A binder for CP97, a Pseudomonas protein, faces a mixed chemical problem. The site sets aromatic rings among acidic and basic side chains, so a small helical protein must cover greasy surface while giving nearby charges either a partner or access to water. All structures and outcomes here come from computation, and no affinity has been measured.

Target sequence: MNIDDDIYVPRLLAEGHLPEGRTLRDYFIAHAPAEPQGWFQPRMPEEPLKKFGGDNGVEYSTFREAKEAGSNSFTQLNVEETENWKREFDKQRYVQWPLAWADAILEARRAATAGKKTPT

Starting binder, 89 residues: SEEEDLEELKRLLDEIIAIASGFADEEDMEDIEDLAARLLRTQDPSYIYVIFDIVRDSMGEDVGRAERERVKSLKRQLLAVVRRLERRR

Computed backbone of the complex, before any changes:
């Protein structure tokens, strides 16, 4: 490990401890942008397949499928299940985002440090 | 009144169609417009869920928070209007 005074102070902070017992990761989590960026995909259970009922009790996977079959009716049979998943997705997108942001910053810092390789 | 609720239903649908036209492809827009017509005729809330699934799936990474929140708000308002219309029957 590099024992330069400048490196020592940053390394102490880089070990993830702040004076108040909080980690550097916790600091980045707290300062994450409020809006998740487009690259972020939350971890979620598999989205339930939509189930639709058409004429004569025939089931379809999509509206277009039912329309092409000539069905005059089209009702989603599992609305509660799919809507619950969507609400959970929206929640997890915001809940998980600060963690993903912090991990990305920490990874970028590690990559920058690895590129400089001490003792040079 | 029922007339006011039907006018509000149409207004909200026109708004989501206008918004969706900014990012949905031609085939999806045809489906959205067909579903909107079915919703106006039947007042079946199933069509609301399908419309907004298509809209949500059509939004790309570059659609901002404000637009996403407006789409969610429109969905809630459409469901509320249809619920009021059901209570009047």
């Amino acid at each position: 490990m590099n024992i330069d005074d400048d490196i020592y102070v940053p390394r102490l902070l880089a070990e993830g401890h702040l004076p108040e017992g909080r980690t550097l990761r916790d600091y980045f989590i707290a300062h994450a942008p409020a809006e998740p960026q487009g690259w972020f995909q939350p971890r979620m259970p598999e989205e339930p397949l939509k189930k639709f009922g058409g004429d004569n009790g025939v089931e379809y996977s999509t509206f277009r499928e039912a329309k092409e079959a000539g069905s005059n009716s089209f009702t989603q049979l599992n609305v509660e299940e799919t809507e619950n998943w969507k609400r959970e997705f929206d929640k997890q997108r915001y809940v998980q985002w600060p963690l993903a942001w912090a991990d990305a910053i920490l990874e970028a810092r590690r990559a920058a440090t690895a590129g400089k390789k001490t003792p040079t | 009144s029922e007339e006011e609720d039907l006018e509000e239903l149409k207004r909200l649908l026109d708004e989501i169609i206008a918004i969706a036209s900014g990012f949905a492809d031609e085939e999806d827009m045809e489906d959205i417009e067909d579903l909107a017509a079915r919703l106006l005729r039947t007042q079946d809330p199933s069509y609301i869920y399908v419309i907004f699934d298509i809209v949500r799936d059509s939004m790309g990474e570059d659609v901002g928070r404000a637009e996403r929140e407006r789409v969610k708000s429109l969905k809630r308002q459409l469901l509320a209007v249809v619920r009021r219309l059901e209570r009047r029957r």

Each round makes one substitution in the parent, the best binder so far, which stays in place unless a variant improves on it.

## Round 1: position 61

The binder's loop residue E61 has no steady target contact. True or false: with E to F at position 61, the design is predicted to bind less well than the parent?

False; it is predicted to bind better and becomes the parent. F61 packs on target G38, and binder R56 gains a salt bridge with target D90. Glycine leaves backbone exposed, which plausibly suits a flat ring.

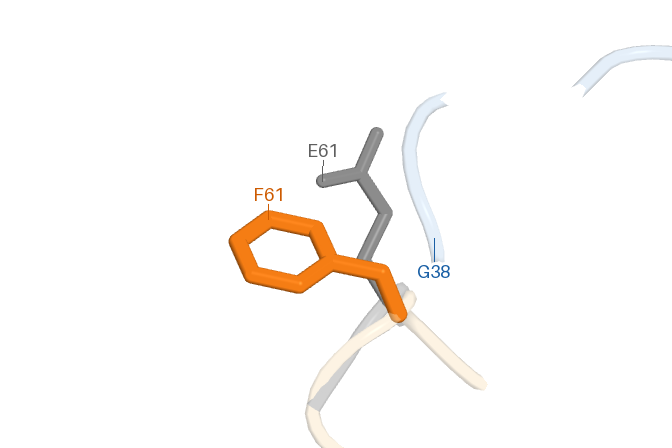
E to F at position 61 near target G38, with the old side chain gray, the new one orange and target residues blue. The close-ups each come from a single predicted structure, whose polar contacts are dashed; the discussion ignores those that don't recur across predictions.

## Round 2: position 46

S46, in the binder's third helix, rests against target T75. Is S to D at position 46 expected to benefit binding?

No, the predicted effect is negligible. Aspartate keeps the same contact, so this spot seems to tolerate a small charged group.

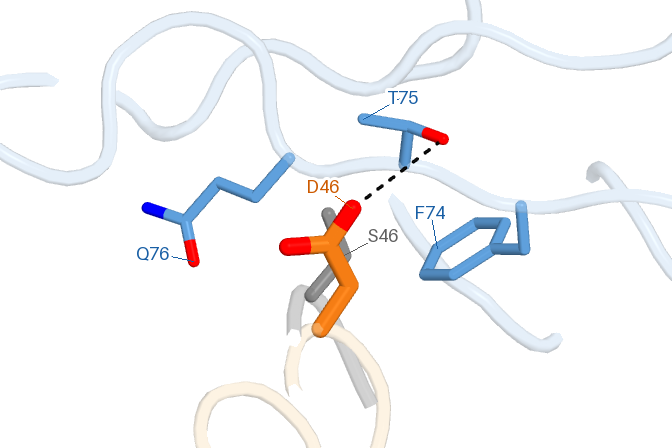
S to D at position 46, with target F74, T75 and Q76.

## Round 3: position 44

The binder's loop residue D44 only grazes target F74 and T75. What would you expect D to A at position 44 to do to binding?

Probably nothing. Alanine loses those faint contacts, while binder S46 gains a hydrogen bond to the backbone of target Q76. The aspartate apparently contributes little.

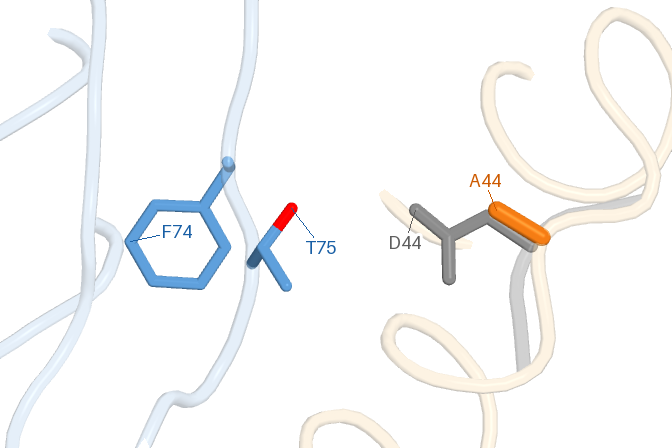
D to A at position 44, with target F74 and T75.

## Round 4: position 35

L35, in the binder's second helix, packs on target F63. True or false: L to A at position 35 weakens predicted binding?

False; the prediction barely moves. Alanine still touches F63, but the pose shifts. Binder D31, Y49 and V50 each lose a packing contact, while R38, D44 and S46 gain hydrogen bonds, perhaps in compensation.

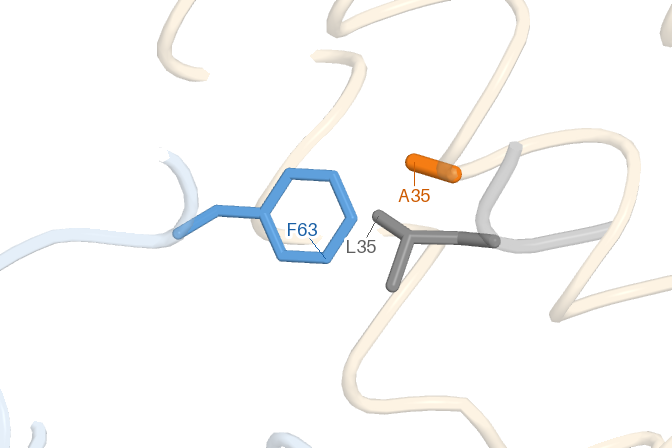
L to A at position 35, with target F63.

## Round 5: position 49

Y49, in the binder's third helix, lies against target V79 and E83. With Y to K at position 49, is the design expected to keep, gain or lose binding?

It is likely to lose a great deal, and no reliable pose emerges. Lysine could in principle pair with E83, but probably cannot replace a broad ring over the valine.

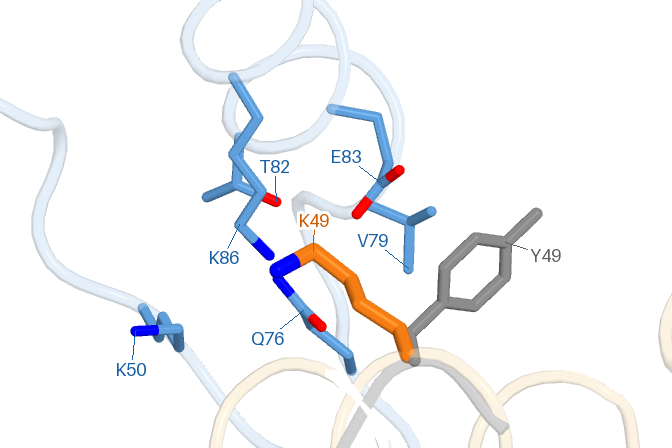
Y to K at position 49, laid onto the parent's pose, with target V79, E83 and K86.

## Round 6: position 53

The binder's D53, also in the third helix, forms salt bridges with target K50 and K86, close to the acidic E83. Is predicted binding stronger or weaker after D to E at position 53?

Much weaker, with no trustworthy pose. The charge is unchanged, so reach may matter: an extra methylene could carry the carboxylate away from the lysines or toward E83.

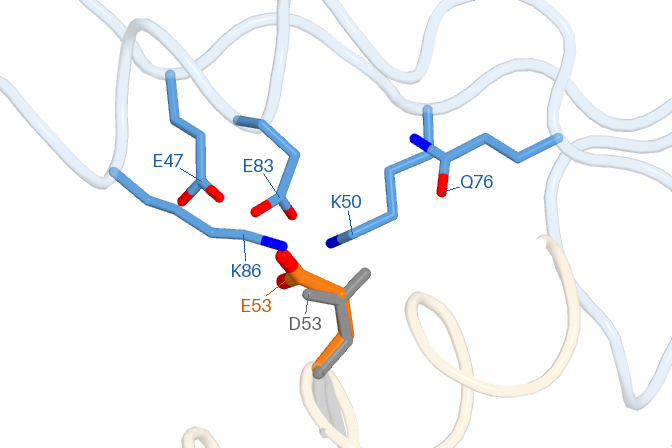
D to E at position 53, laid onto the parent's pose, with target K50, E83 and K86.

## Round 7: position 34

D34, in the binder's second helix, packs on target F63 and K67 and forms a salt bridge with the latter. True or false: with D to Q at position 34, predicted binding falls below the parent's?

True. Glutamine keeps the packing and hydrogen-bonds to K67, and binder R38 gains a hydrogen bond to the backbone of target S71. These apparently fall short of what aspartate offers, though charge need not be the whole explanation.

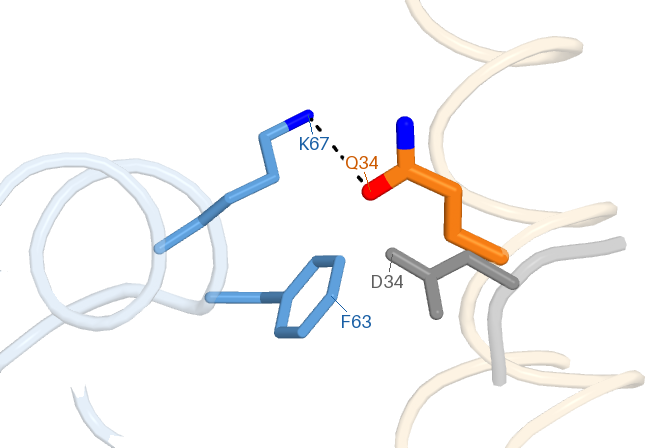
D to Q at position 34, with target F63 and K67.

## Round 8: position 65

R65, in the binder's fourth helix, packs on target E35 and forms a salt bridge with it. Can R to A at position 65 be expected to help binding?

No, it is predicted to be inconsequential. Alanine keeps the contact without the bridge, which may be too exposed to water to count for much.

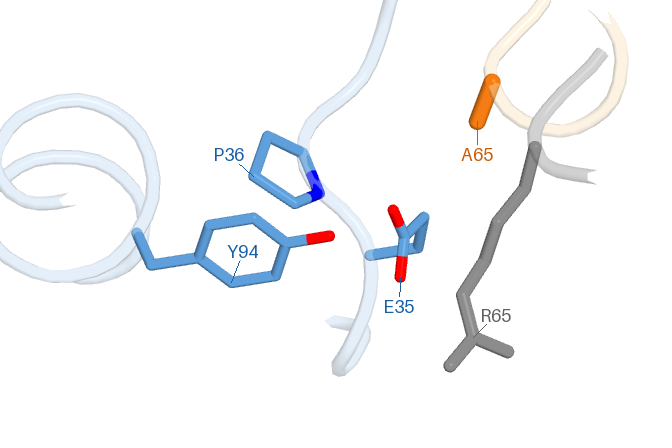
R to A at position 65, with target E35, P36 and Y94.

## Round 9: position 61

The parent's F61 sits against target G38. What should F to M at position 61 do to predicted binding?

Probably nothing. Methionine touches target G38 and W39, suggesting that a sizeable nonpolar side chain serves here, aromatic or not.

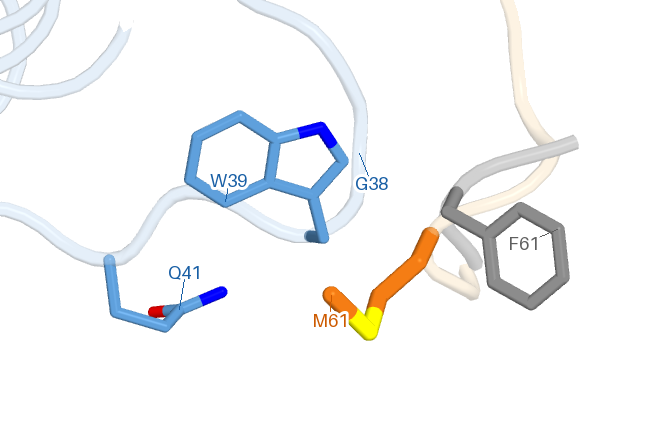
F to M at position 61, with target G38, W39 and Q41.

## Round 10: position 65

The parent still pairs R65 with target E35. True or false: R to I at position 65 makes for a weaker predicted binder?

False; predicted binding hardly changes. Isoleucine packs on E35 as alanine does, so neither charge nor bulk seems important here.

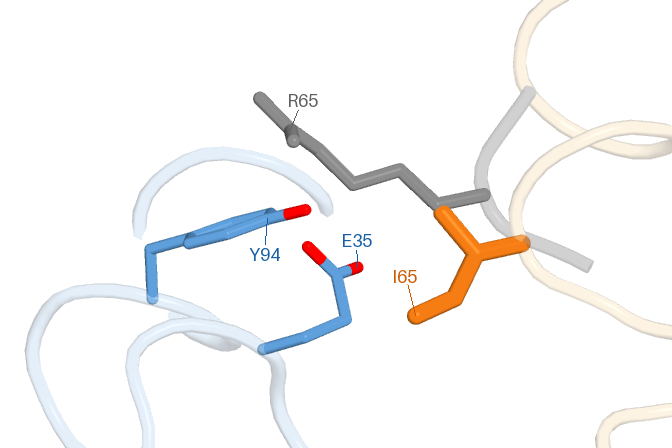
R to I at position 65, with target E35 and Y94.

## Round 11: position 56

R56, in the binder's third helix, forms a salt bridge with target D90. Is the variant with R to N at position 56 expected to keep, gain or lose binding?

It is expected to lose heavily, and cannot be placed with confidence. The missing bridge is only one candidate cause, since asparagine is also short, polar and poor at supporting a helix.

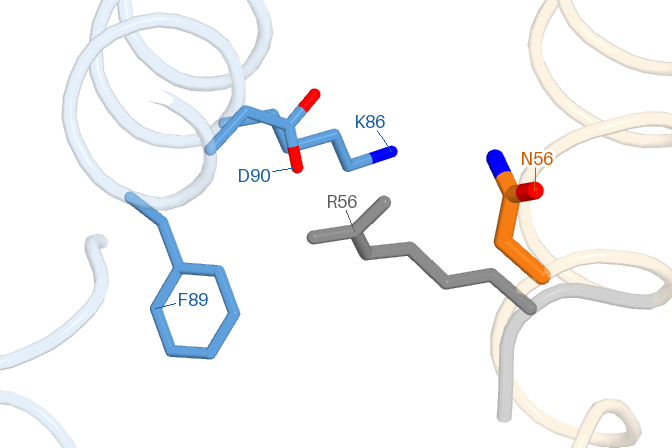
R to N at position 56, with target K86, F89 and D90.

## Round 12: position 34

The parent's D34 touches target F63 and is salt-bridged to K67. Does D to W at position 34 make predicted binding stronger or weaker?

Neither; it is about equal. Tryptophan packs on both residues, while binder V50 gains contact with F63 and R38 loses it. The large ring may make up for the lost bridge in a way glutamine cannot.

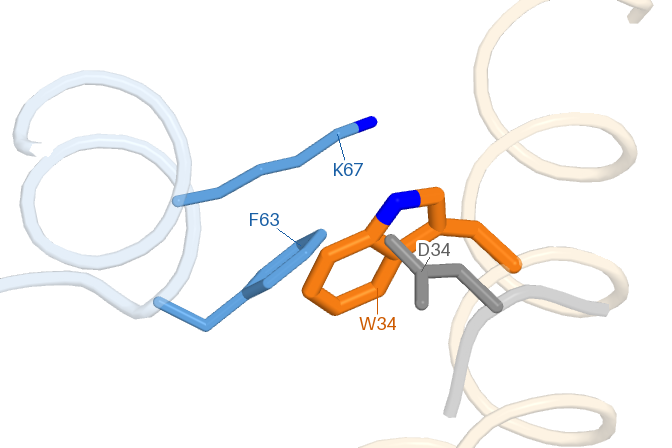
D to W at position 34, with target F63 and K67.

## Round 13: position 49

The parent's Y49 covers target V79 and E83. True or false: with Y to H at position 49, the design is no longer predicted to match the parent?

True, and by a wide margin, with no dependable pose. Taken with lysine, the smaller, more polar histidine suggests that this patch needs tyrosine's broad, largely nonpolar face.

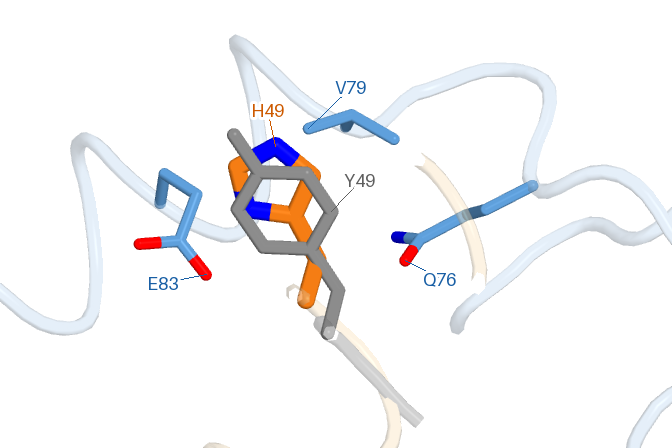
Y to H at position 49, with target Q76, V79 and E83.

## Round 14: position 44

The parent's D44 brushes target F74 and T75. Is D to E at position 44 predicted to be beneficial?

Yes, and this variant becomes the parent. Glutamate touches the same residues just as lightly. Binder S46 gains a hydrogen bond to the backbone of target Q76, but it does so with alanine too, so the contacts leave the gain unexplained.

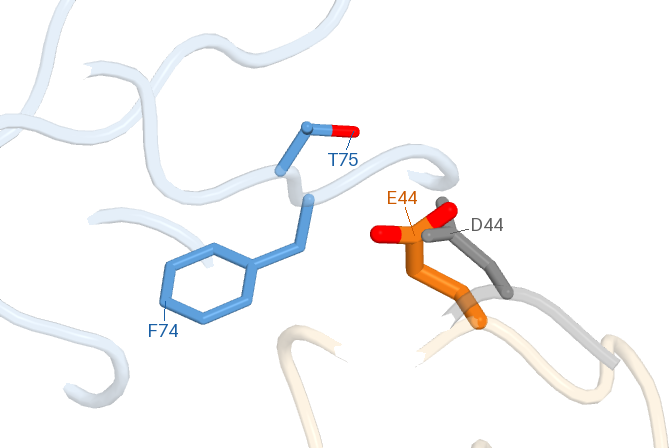
D to E at position 44, with target F74 and T75.

## Round 15: position 38

R38, in the binder's second helix, packs on target F63. What would you expect R to F at position 38 to do to binding?

Probably weaken it. Phenylalanine still meets F63, and binder L35 now reaches target F74. Arginine may suit this spot because it can both lie against a ring and donate hydrogen bonds.

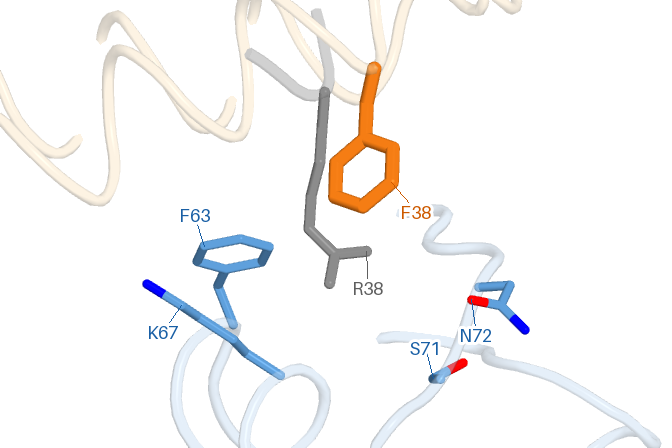
R to F at position 38, with target F63, K67, S71 and N72.

## Round 16: position 56

In the current parent, R56 packs on target K86. True or false: R to L at position 56 weakens predicted binding?

False; it is predicted to bind far more strongly and becomes the parent. Leucine makes no steady target contact, but binder F61 now packs on target F89 and R93. Unlike asparagine, leucine favors a helix, and it may help seat that ring.

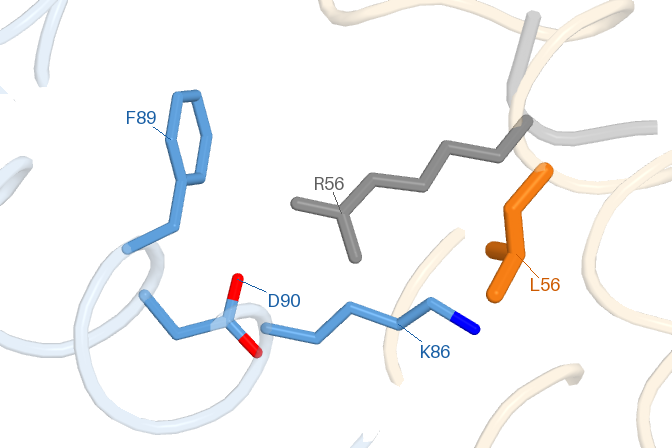
R to L at position 56, with target K86, F89 and D90.

## Round 17: position 31

D31, in the binder's second helix, packs on target F63 and forms salt bridges with R64 and K67. With D to P at position 31, should predicted binding hold, rise or fall?

It falls sharply, and no convincing pose remains. Proline removes the charge and may also distort the helix.

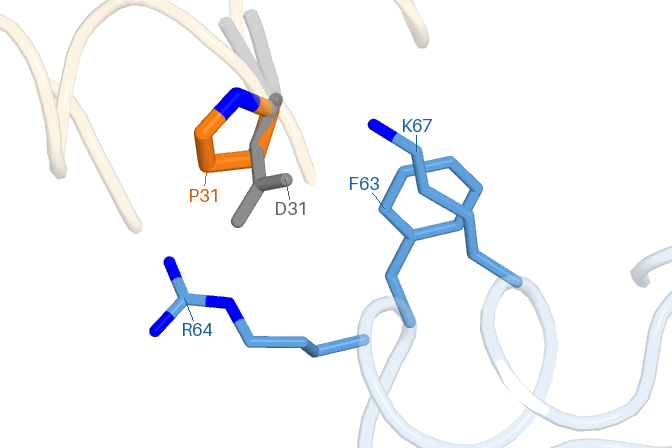
D to P at position 31, laid onto the parent's pose, with target F63, R64 and K67.

## Round 18: position 35

The parent's L35 rests on target F63. Is predicted binding stronger or weaker with L to F at position 35?

Far weaker, and the pose is uncertain. Since alanine is tolerated, the likely trouble is too little room for a rigid ring.

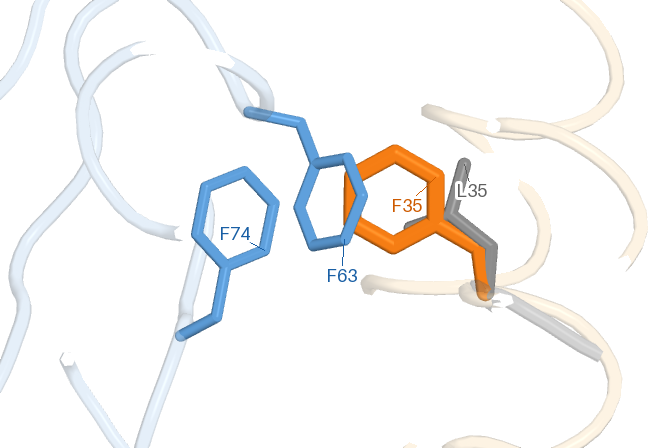
L to F at position 35, laid onto the parent's pose, with target F63 and F74.

## Round 19: position 31

The parent's D31 bridges target R64 and K67 beside F63. True or false: with D to Q at position 31, predicted binding drops below the parent's?

True; it drops steeply, with no reliable pose. Glutamine suits a helix, so its failure alongside proline points to a need for the carboxylate.

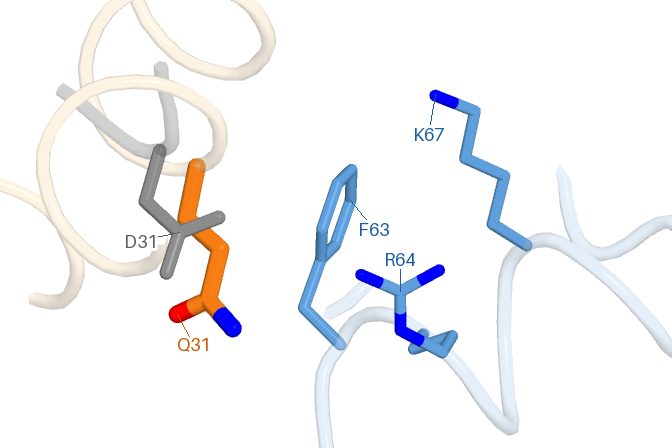
D to Q at position 31, with target F63, R64 and K67.

## What the target wants

The best design carries E to F at position 61, D to E at position 44 and R to L at position 56. It has a confidently modelled interface and is predicted to bind far better than the start.

Final binder: SEEEDLEELKRLLDEIIAIASGFADEEDMEDIEDLAARLLRTQEPSYIYVIFDIVLDSMGFDVGRAERERVKSLKRQLLAVVRRLERRR

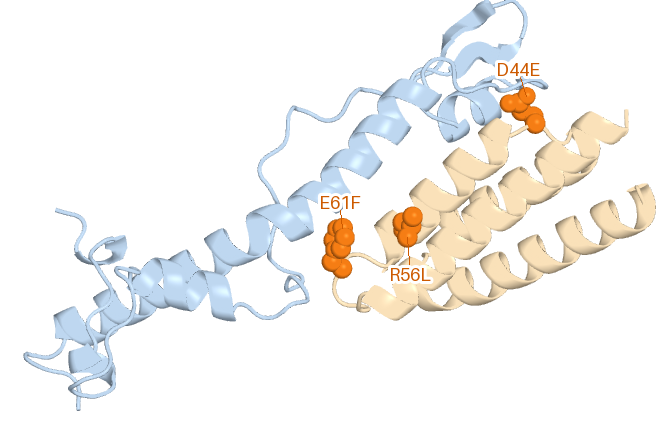
The final complex, with the target pale blue, the binder pale orange and side chains that differ from the start as orange spheres.

The predictions favor aspartate at binder positions 31 and 53, facing the target's R64 and K67, and its K50 and K86, respectively. They also favor tyrosine at 49, over target V79 and E83. Around target F63, the binder does well with aspartate or tryptophan at 34, leucine or alanine at 35 and arginine at 38.

A sizeable nonpolar residue suits binder position 61, with leucine at 56 apparently helping F61 reach target F89 and R93. Glutamate is preferred at 44, while 46 and 65 tolerate the changes tried. Binder E27, D28, K72 and K75 add salt bridges, and Y47 and V50 pack on target F74, but none of these is tested.

The predictions argue against neutralizing D31, lengthening D53, replacing Y49 with lysine or histidine, and placing glutamine at 34, phenylalanine at 35 or 38, or asparagine at 56.